User: An arginine sits on a strand in the middle of this site, on a bacterial ArsR family transcriptional regulator. How does a nanobody fit around it?

Target: MNDICSTNCKTAQLIAANRKKISRYKNFSKAVVFYKLLGNQTRQKILLILIKSELCVCDIAESINLSVPATSQQLKMLKQAGILVQRNTGKMVYYSFANLEVEGVITSLLSNIIEKI

Starting nanobody: QVQLQESGGGLVMTGGSLRLSCAVSGRTDSLQLVAWFRQAPGKEREFVSGMNLQRGRTYSADSVKDRFTISRDKTKNTVYLQMNSLKPEDTAVYYCAAIRVNQSYDLDDPNDYNYWGQGTQVTVSS

Predicted starting complex, target first:
């Protein structure tokens, strides 16, 4: 008769609603790219030192102990993903978070969420 | 969407002072930078001073950095340019301009600025 633990594990209305949520979300690929960018220690170091800060490429490279060309490549990846913006003035190139919302998410992840899990 | 309105221009003697105001209205949370440009007759617009609205950092052209100070009254959504020790070569139309968040930009390039005011005339007489 009933050797199953629960008779209310699934409802057709809940399953249909969840499938609609999935089908209506358009950003899965963009979100995966974003998360893969965060899954790199060098890029995490870059994001950490840019919290509440704006730094030139040379200072970033020195801080993370990496060459300027390799650092610039990582910064351009983060810029192309919309996480960072650059500001040019004369021959200097500076990087910072694109906006406070993105910065807030990264700050919470690195400083709060990771420490608690 | 965003509107910029300059005020405070006028005629002043060499060595005098003047304070320009840029009232910012509309979606002010969509901006990362407000800056002042100036254009003298027959010349291109040139960067004078700017302020990052999110972090408060300021920037100034070398020719004015010891004499002009940019500041902000957040409660009035107004950016000011205090101009001291004015010289005849400071005579120009002064424009307020702004850049949206999420945009990389060249600080000195007028083409990277999304919003512009109408301009206010500053004349420094001998």
């Amino acid at each position: 008769m009933n050797d199953i633990c629960s008779t209310n594990c699934k409802t057709a209305q809940l399953i249909a609603a969840n499938r609609k949520k999935i089908s209506r979300y358009k950003n899965f690929s963009k979100a995966v790219v974003f998360y893969k960018l965060l899954g790199n220690q060098t890029r995490q170091k870059i994001l950490l030192i840019l919290i509440k800060s704006e730094l030139c490429v040379c200072d970033i490279a020195e801080s993370i102990n990496l060459s300027v060309p390799a650092t610039s490549q990582q910064l351009k990846m983060l810029k192309q993903a919309g996480i960072l913006v650059q500001r040019n003035t004369g021959k200097m190139v500076y990087y910072s978070f694109a906006n406070l919302e993105v910065e807030g998410v990264i700050t919470s992840l690195l400083s709060n969420i990771i420490e608690k899990i | 969407q965003v509107q910029l309105q300059e005020s405070g221009g006028g005629l002043v003697m060499t060595g005098g002072s003047l304070r320009l105001s840029c009232a910012v209205s509309g979606r002010t949370d969509s901006l990362q930078l407000v800056a002042w440009f100036r254009q003298a007759p027959g010349k291109e617009r040139e960067f004078v001073s700017g302020m990052n609205l999110q972090r408060g950092r300021t920037y100034s052209a070398d020719s004015v950095k010891d004499r002009f100070t940019i500041s902000r009254d957040k409660t009035k959504n107004t950016v000011y340019l205090q101009m001291n020790s004015l010289k005849p070569e400071d005579t120009a139309v002064y424009y307020c301009a702004a850049i949206r968040v999420n945009q990389s930009y060249d600080l000195d390039d007028p083409n990277d600025y999304n919003y512009w005011g109408q301009g206010t005339q500053v004349t420094v007489s001998s």

Model: That is the target's Arg87, numbering each chain sequentially rather than by an antibody scheme. The binder's CDR3 runs alongside it, pairing backbones with target Gln86 and Asn88, while CDR2 reaches target Glu54, Leu100 and Glu103. Structures and outcomes here are computed, not measured, so each edit's effect is an inference from prediction. Every variant is compared with the working design, the best so far.

User: What does Y59F+S104G do?

Model: The calculation disfavors it, and no reliable pose emerges. Binder Tyr59 in CDR2 hydrogen-bonds to target Glu54 and Arg87, and Ser104 in CDR3 to the backbone of target Gln86. Both edits remove a hydroxyl, so either could be responsible.

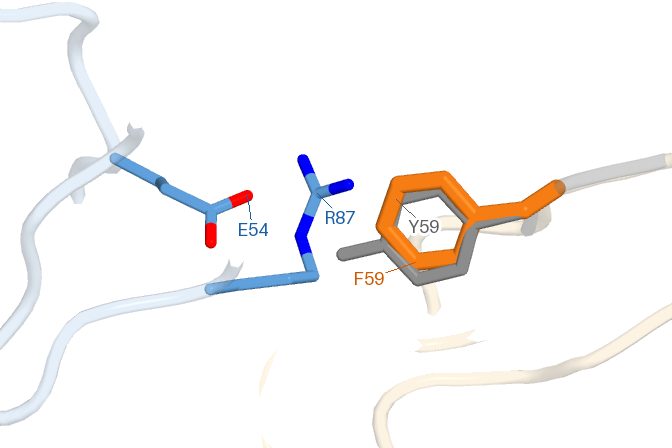
Y59F laid onto the earlier pose near target Glu54 and Arg87, with the old side chain gray, the new one orange and target residues blue. In every panel, a dashed line is a polar contact in that particular model; the description keeps to bonds found in a majority of the models.

User: And R55L, in CDR2?

Model: It is a predicted loss. Binder Arg55 forms a salt bridge with target Glu103, which leucine cannot keep. That may be why the variant has no dependable placement.

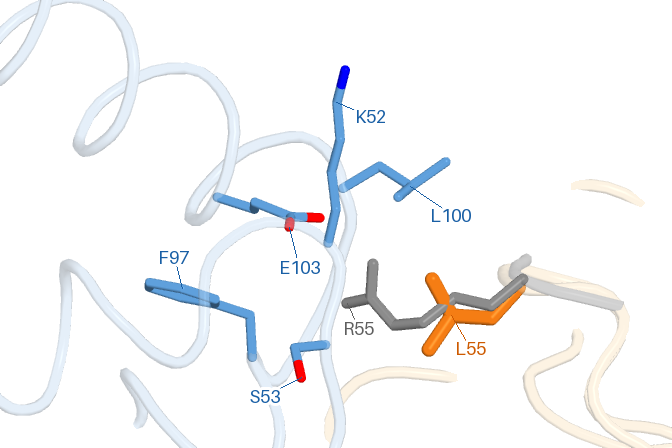
R55L laid onto the earlier pose near target Lys52, Ser53 and Glu103.

User: How does Q54I+Y105E fare?

Model: This pair is disfavored, with the pose left uncertain. Binder Gln54 touches target Leu100, while binder Tyr105 lies against target Arg87 and pairs its backbone with Gln86 and Asn88. Glutamate might complement arginine's charge, but it gives up the ring's broad surface. The two edits cannot be judged separately.

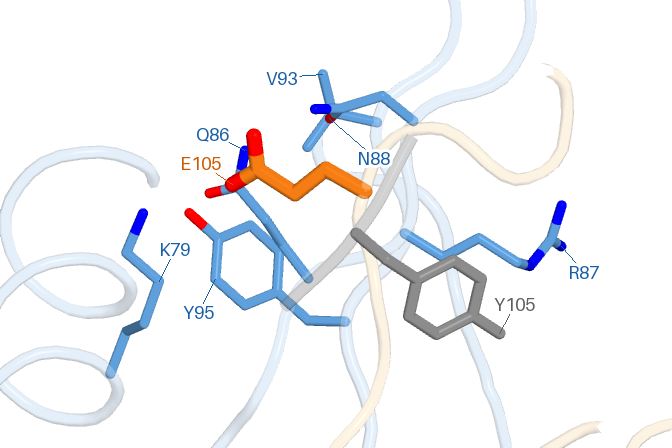
Y105E laid onto the earlier pose near target Gln86, Arg87 and Asn88.

User: What about S104P+Y105N?

Model: The prediction is a loss, without a trustworthy pose. Proline removes the serine hydroxyl near target Gln86 and constrains the binder's backbone, while asparagine offers target Arg87 less surface than tyrosine. Either could unsettle the strand pairing.

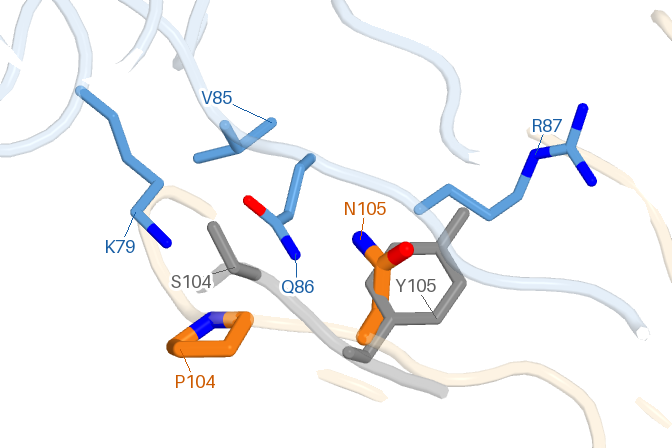
S104P+Y105N laid onto the earlier pose near target Val85, Gln86 and Arg87.

User: Further along CDR3, what comes of L107S+D108Y?

Model: The calculation disfavors it and finds no firm placement. Binder Leu107 pairs its backbone with target Asn88, and binder Asp108 only grazes target Thr89. Losing a hydrophobic side chain or gaining a bulky ring could each be the trouble.

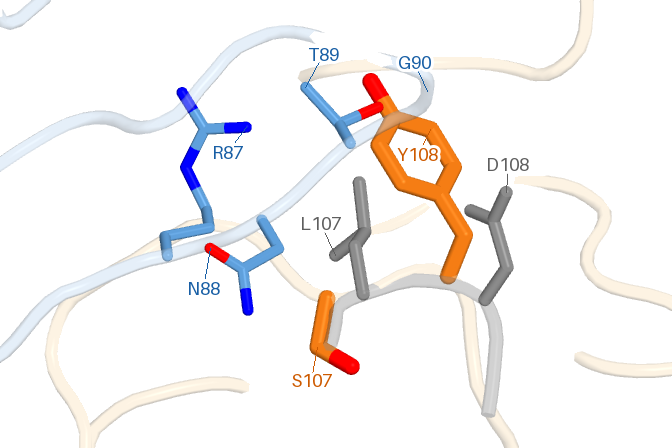
L107S+D108Y laid onto the earlier pose near target Arg87, Asn88 and Thr89.

User: And D108E?

Model: It is a predicted gain and becomes the working design. Where aspartate hardly reaches target Thr89, binder Glu108 rests against it and forms a hydrogen bond. The charge is unchanged, so the extra methylene probably supplies the needed reach.

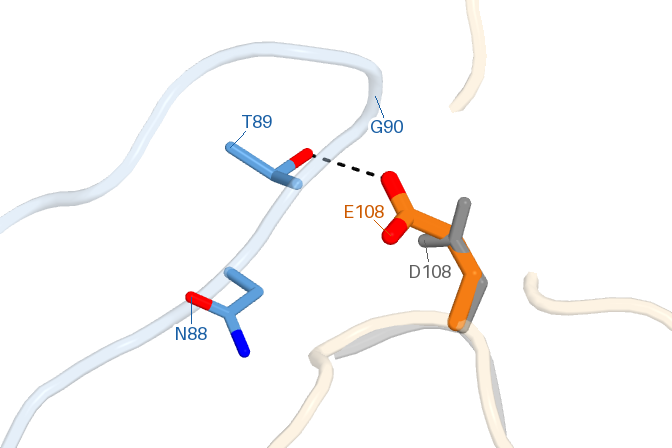
D108E beside target Asn88, Thr89 and Gly90.

User: What does L107Y do to that design?

Model: It brings a large predicted loss. Binder Leu107 now lies against target Arg87 and Thr89, besides pairing with Asn88. Tyrosine yields no reliable pose, perhaps because a long, rigid ring fits poorly where leucine sits.

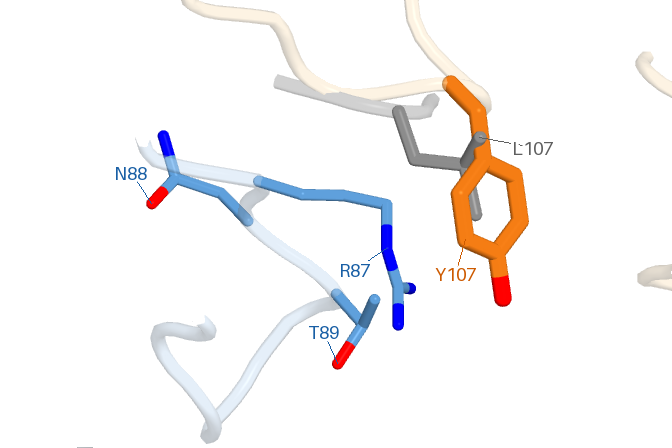
L107Y beside target Arg87, Asn88 and Thr89.

User: How about Y105F+L107I?

Model: This variant is disfavored, and its placement is uncertain. Phenylalanine keeps the ring next to target Arg87 but drops the hydroxyl, while isoleucine moves the branch closer to the backbone that pairs with target Asn88. Both edits are conservative, and it is unclear which matters.

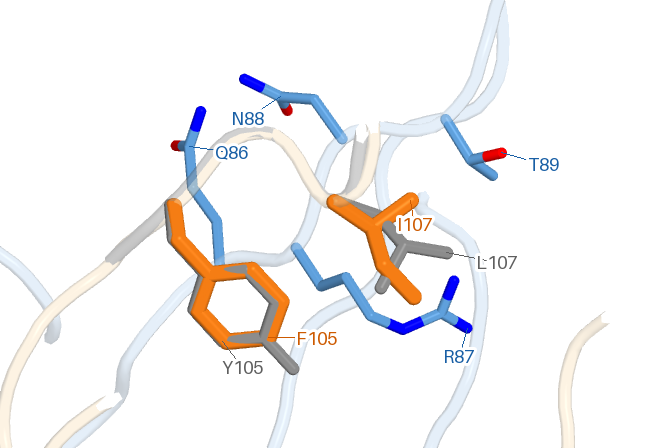
Y105F+L107I beside target Gln86, Arg87, Asn88 and Thr89.

User: And Y105A alone?

Model: A loss is predicted, with no settled pose. Alanine could in principle keep the backbone bonds to target Gln86 and Asn88, so the tyrosine side chain seems to contribute in its own right, probably by lying against target Arg87.

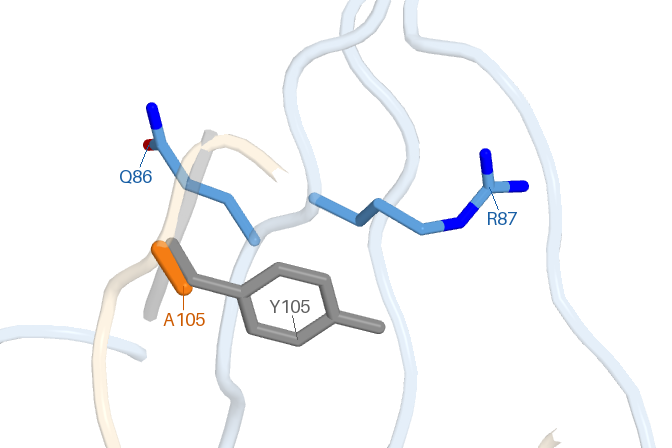
Y105A laid onto the earlier pose near target Gln86 and Arg87.

User: What does R55L do with binder Glu108 present?

Model: The calculation strongly disfavors it. Here binder Arg55 touches target Lys52 as well as forming its salt bridge with Glu103. Leucine forfeits that charge pair, and again no dependable pose results.

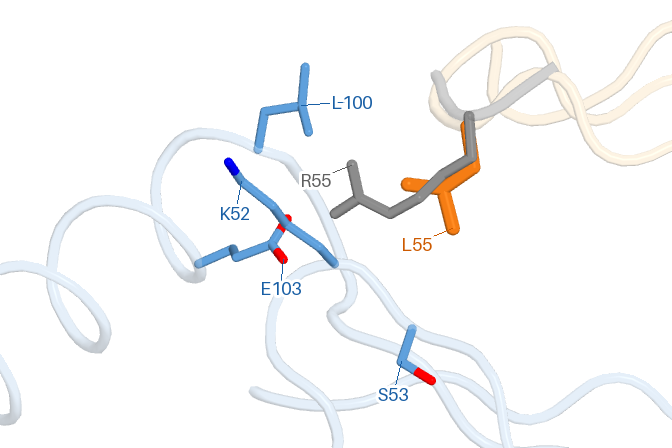
R55L laid onto the earlier pose near target Lys52, Ser53 and Glu103.

User: And R55L+R57N?

Model: The pair is favored and becomes the working design. Binder Leu55 gives up the salt bridge to target Glu103 but settles along the target loop of Lys52, Ser53 and Glu54. Binder Arg57, which starts out with a salt bridge to target Glu54, by this stage shows only an approach to the like-charged target Arg87. Asn57 removes that charge and hydrogen-bonds to target Glu54.

Since R55L alone is a loss, its effect evidently depends on its neighbor; relieving the repulsion may let CDR2 sit where leucine is useful. R57N is not tested alone.

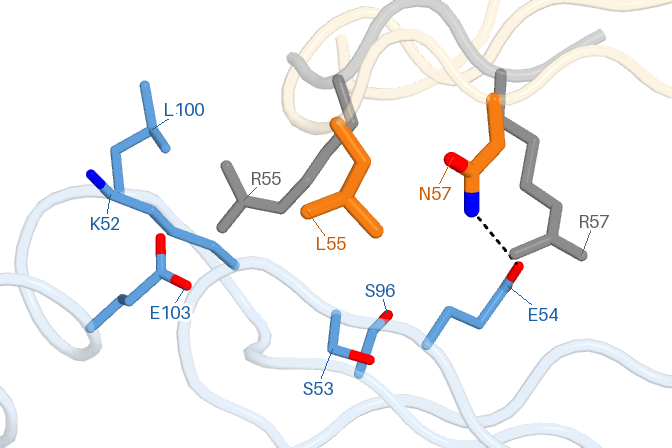
R55L+R57N beside target Lys52, Ser53, Glu54 and Glu103.

User: What follows from Q54N+D106N?

Model: It is a predicted gain, and both edits are carried forward. Binder Gln54 touches target Asn99 and Leu100, whereas the shorter Asn54 keeps only Leu100. Binder Asn106 stays against target Asn88 but lacks the hydrogen bond that Asp106 makes there. These contacts do not explain the gain, and neither edit can take the credit alone.

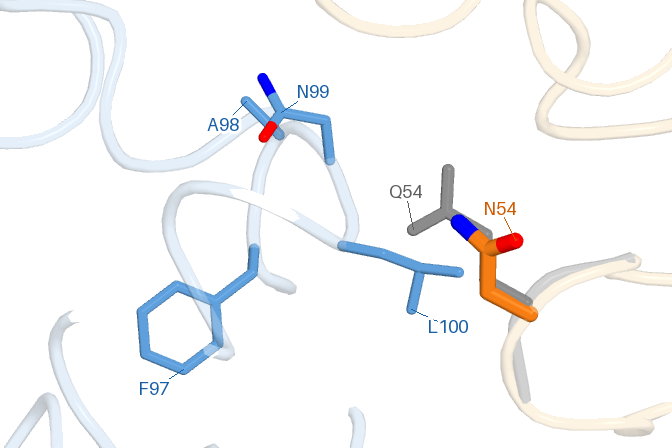
Q54N beside target Ala98, Asn99 and Leu100.

User: What about S104A?

Model: The predicted loss is large, and the pose becomes unreliable. Alanine differs from serine only by the hydroxyl, which points to binder Ser104's hydrogen bond with the target Gln86 backbone as an important anchor.

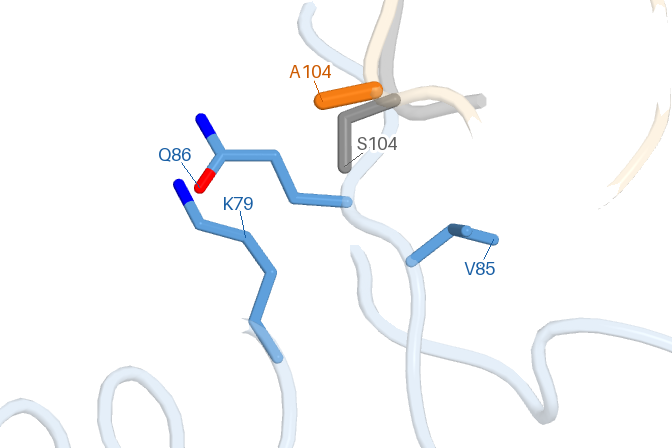
S104A beside target Lys79, Val85 and Gln86.

User: And N54M?

Model: The prediction is essentially unchanged, so the working design keeps Asn54. Methionine touches target Asn99 in addition to Leu100, but the added contact brings no evident benefit. This binder position seems to tolerate quite different side chains.

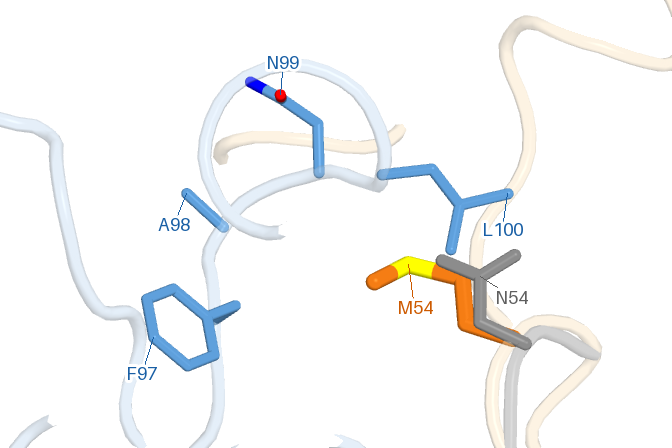
N54M beside target Ala98, Asn99 and Leu100.

User: How does S104M fare?

Model: It is heavily disfavored, with no convincing placement. Methionine cannot replace serine's hydrogen bond to the target Gln86 backbone, and its greater surface apparently does not compensate.

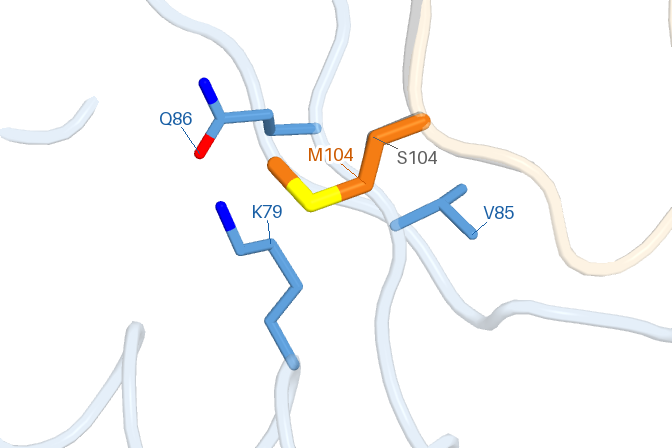
S104M laid onto the earlier pose near target Lys79, Val85 and Gln86.

User: What of N57K+S104Y?

Model: The calculation gives a large loss and no reliable pose. Lysine replaces binder Asn57, which hydrogen-bonds to target Glu54, and might return positive charge near target Arg87. Tyrosine has a hydroxyl, but probably too far out to bond to target Gln86 as serine does. Either edit could account for the result.

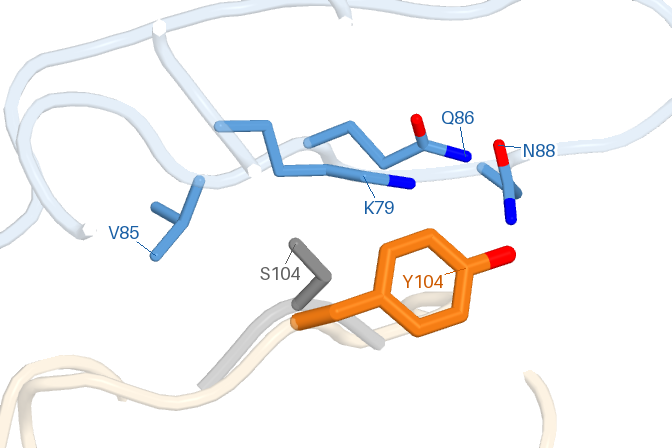
S104Y laid onto the earlier pose near target Lys79, Val85 and Gln86.

User: And Y105F+L107P?

Model: This is strongly disfavored, leaving the pose in doubt. Proline has no backbone NH and suits strands poorly, so it may disrupt binder Leu107's pairing with target Asn88, as well as its contact with Arg87 and Thr89. The share due to removing binder Tyr105's hydroxyl is unknown.

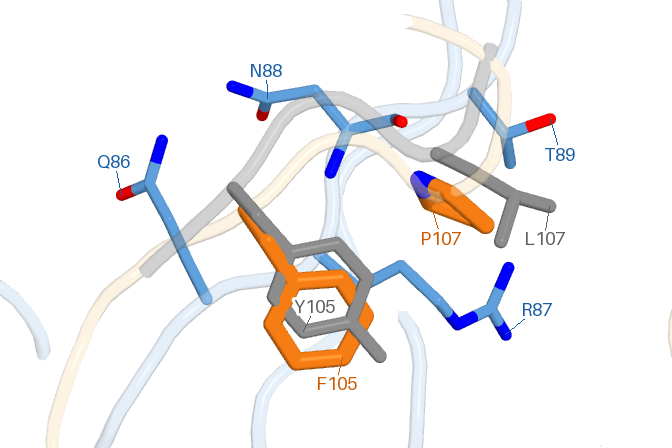
Y105F+L107P laid onto the earlier pose near target Gln86, Arg87, Asn88 and Thr89.

User: What does Q32L+L55R do?

Model: It produces a large predicted loss. Binder Gln32 in CDR1 just brushes target Val85, and leucine there makes no lasting contact. The restored binder Arg55 touches target Lys52 and Ser53, but loses Leu55's contact with target Glu54 and does not recover the salt bridge to Glu103. That fits a preference for leucine beside binder Asn57, though Q32L may also contribute.

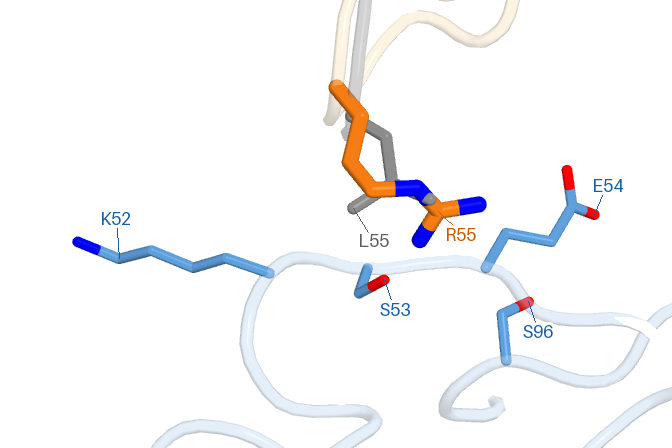
L55R beside target Lys52, Ser53 and Glu54.

User: Which design comes out best overall?

Model: The one carrying Q54N+R55L+R57N+D106N+D108E. It is a large predicted gain over the start, with a confidently modelled interface.

Final nanobody: QVQLQESGGGLVMTGGSLRLSCAVSGRTDSLQLVAWFRQAPGKEREFVSGMNLNLGNTYSADSVKDRFTISRDKTKNTVYLQMNSLKPEDTAVYYCAAIRVNQSYNLEDPNDYNYWGQGTQVTVSS

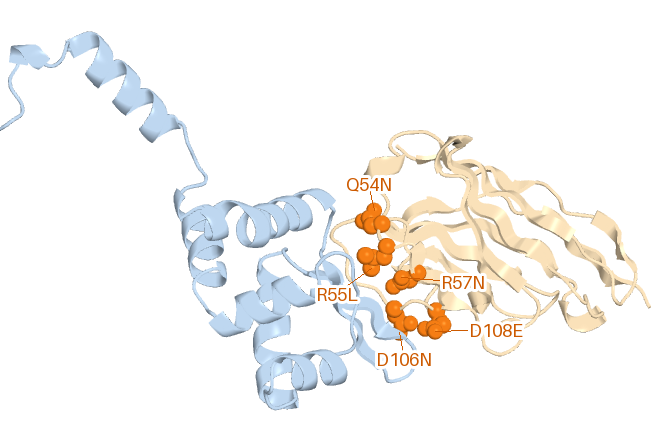
The whole final complex, with the target pale blue, the binder pale orange and side chains that differ from the start as orange spheres.

User: So what does this target want from a binder?

Model: The predictions favor a CDR3 that pairs its backbone with target Gln86 and Asn88. Along it, they favor a small hydroxyl at binder Ser104 for the Gln86 backbone, Tyr105 and Leu107 against target Arg87, and Glu108 to reach target Thr89. Binder Val101 and Asn102 also meet the target's Ala98 and Asn99 loop, though neither is varied.

In CDR2, they favor Leu55 along the target loop from Lys52 to Glu54, together with a neutral Asn57 bonding to target Glu54. Binder Tyr59 bonds there too, but is never edited alone. Asn54 and Asn106 are favored as a pair, and methionine serves about as well at binder position 54.

The predictions argue against replacing binder Ser104, trimming Tyr105 to alanine, enlarging Leu107 to tyrosine, or introducing Leu55 while Arg57 remains. More tentatively, they disfavor proline in the paired stretch and positive charge near target Arg87.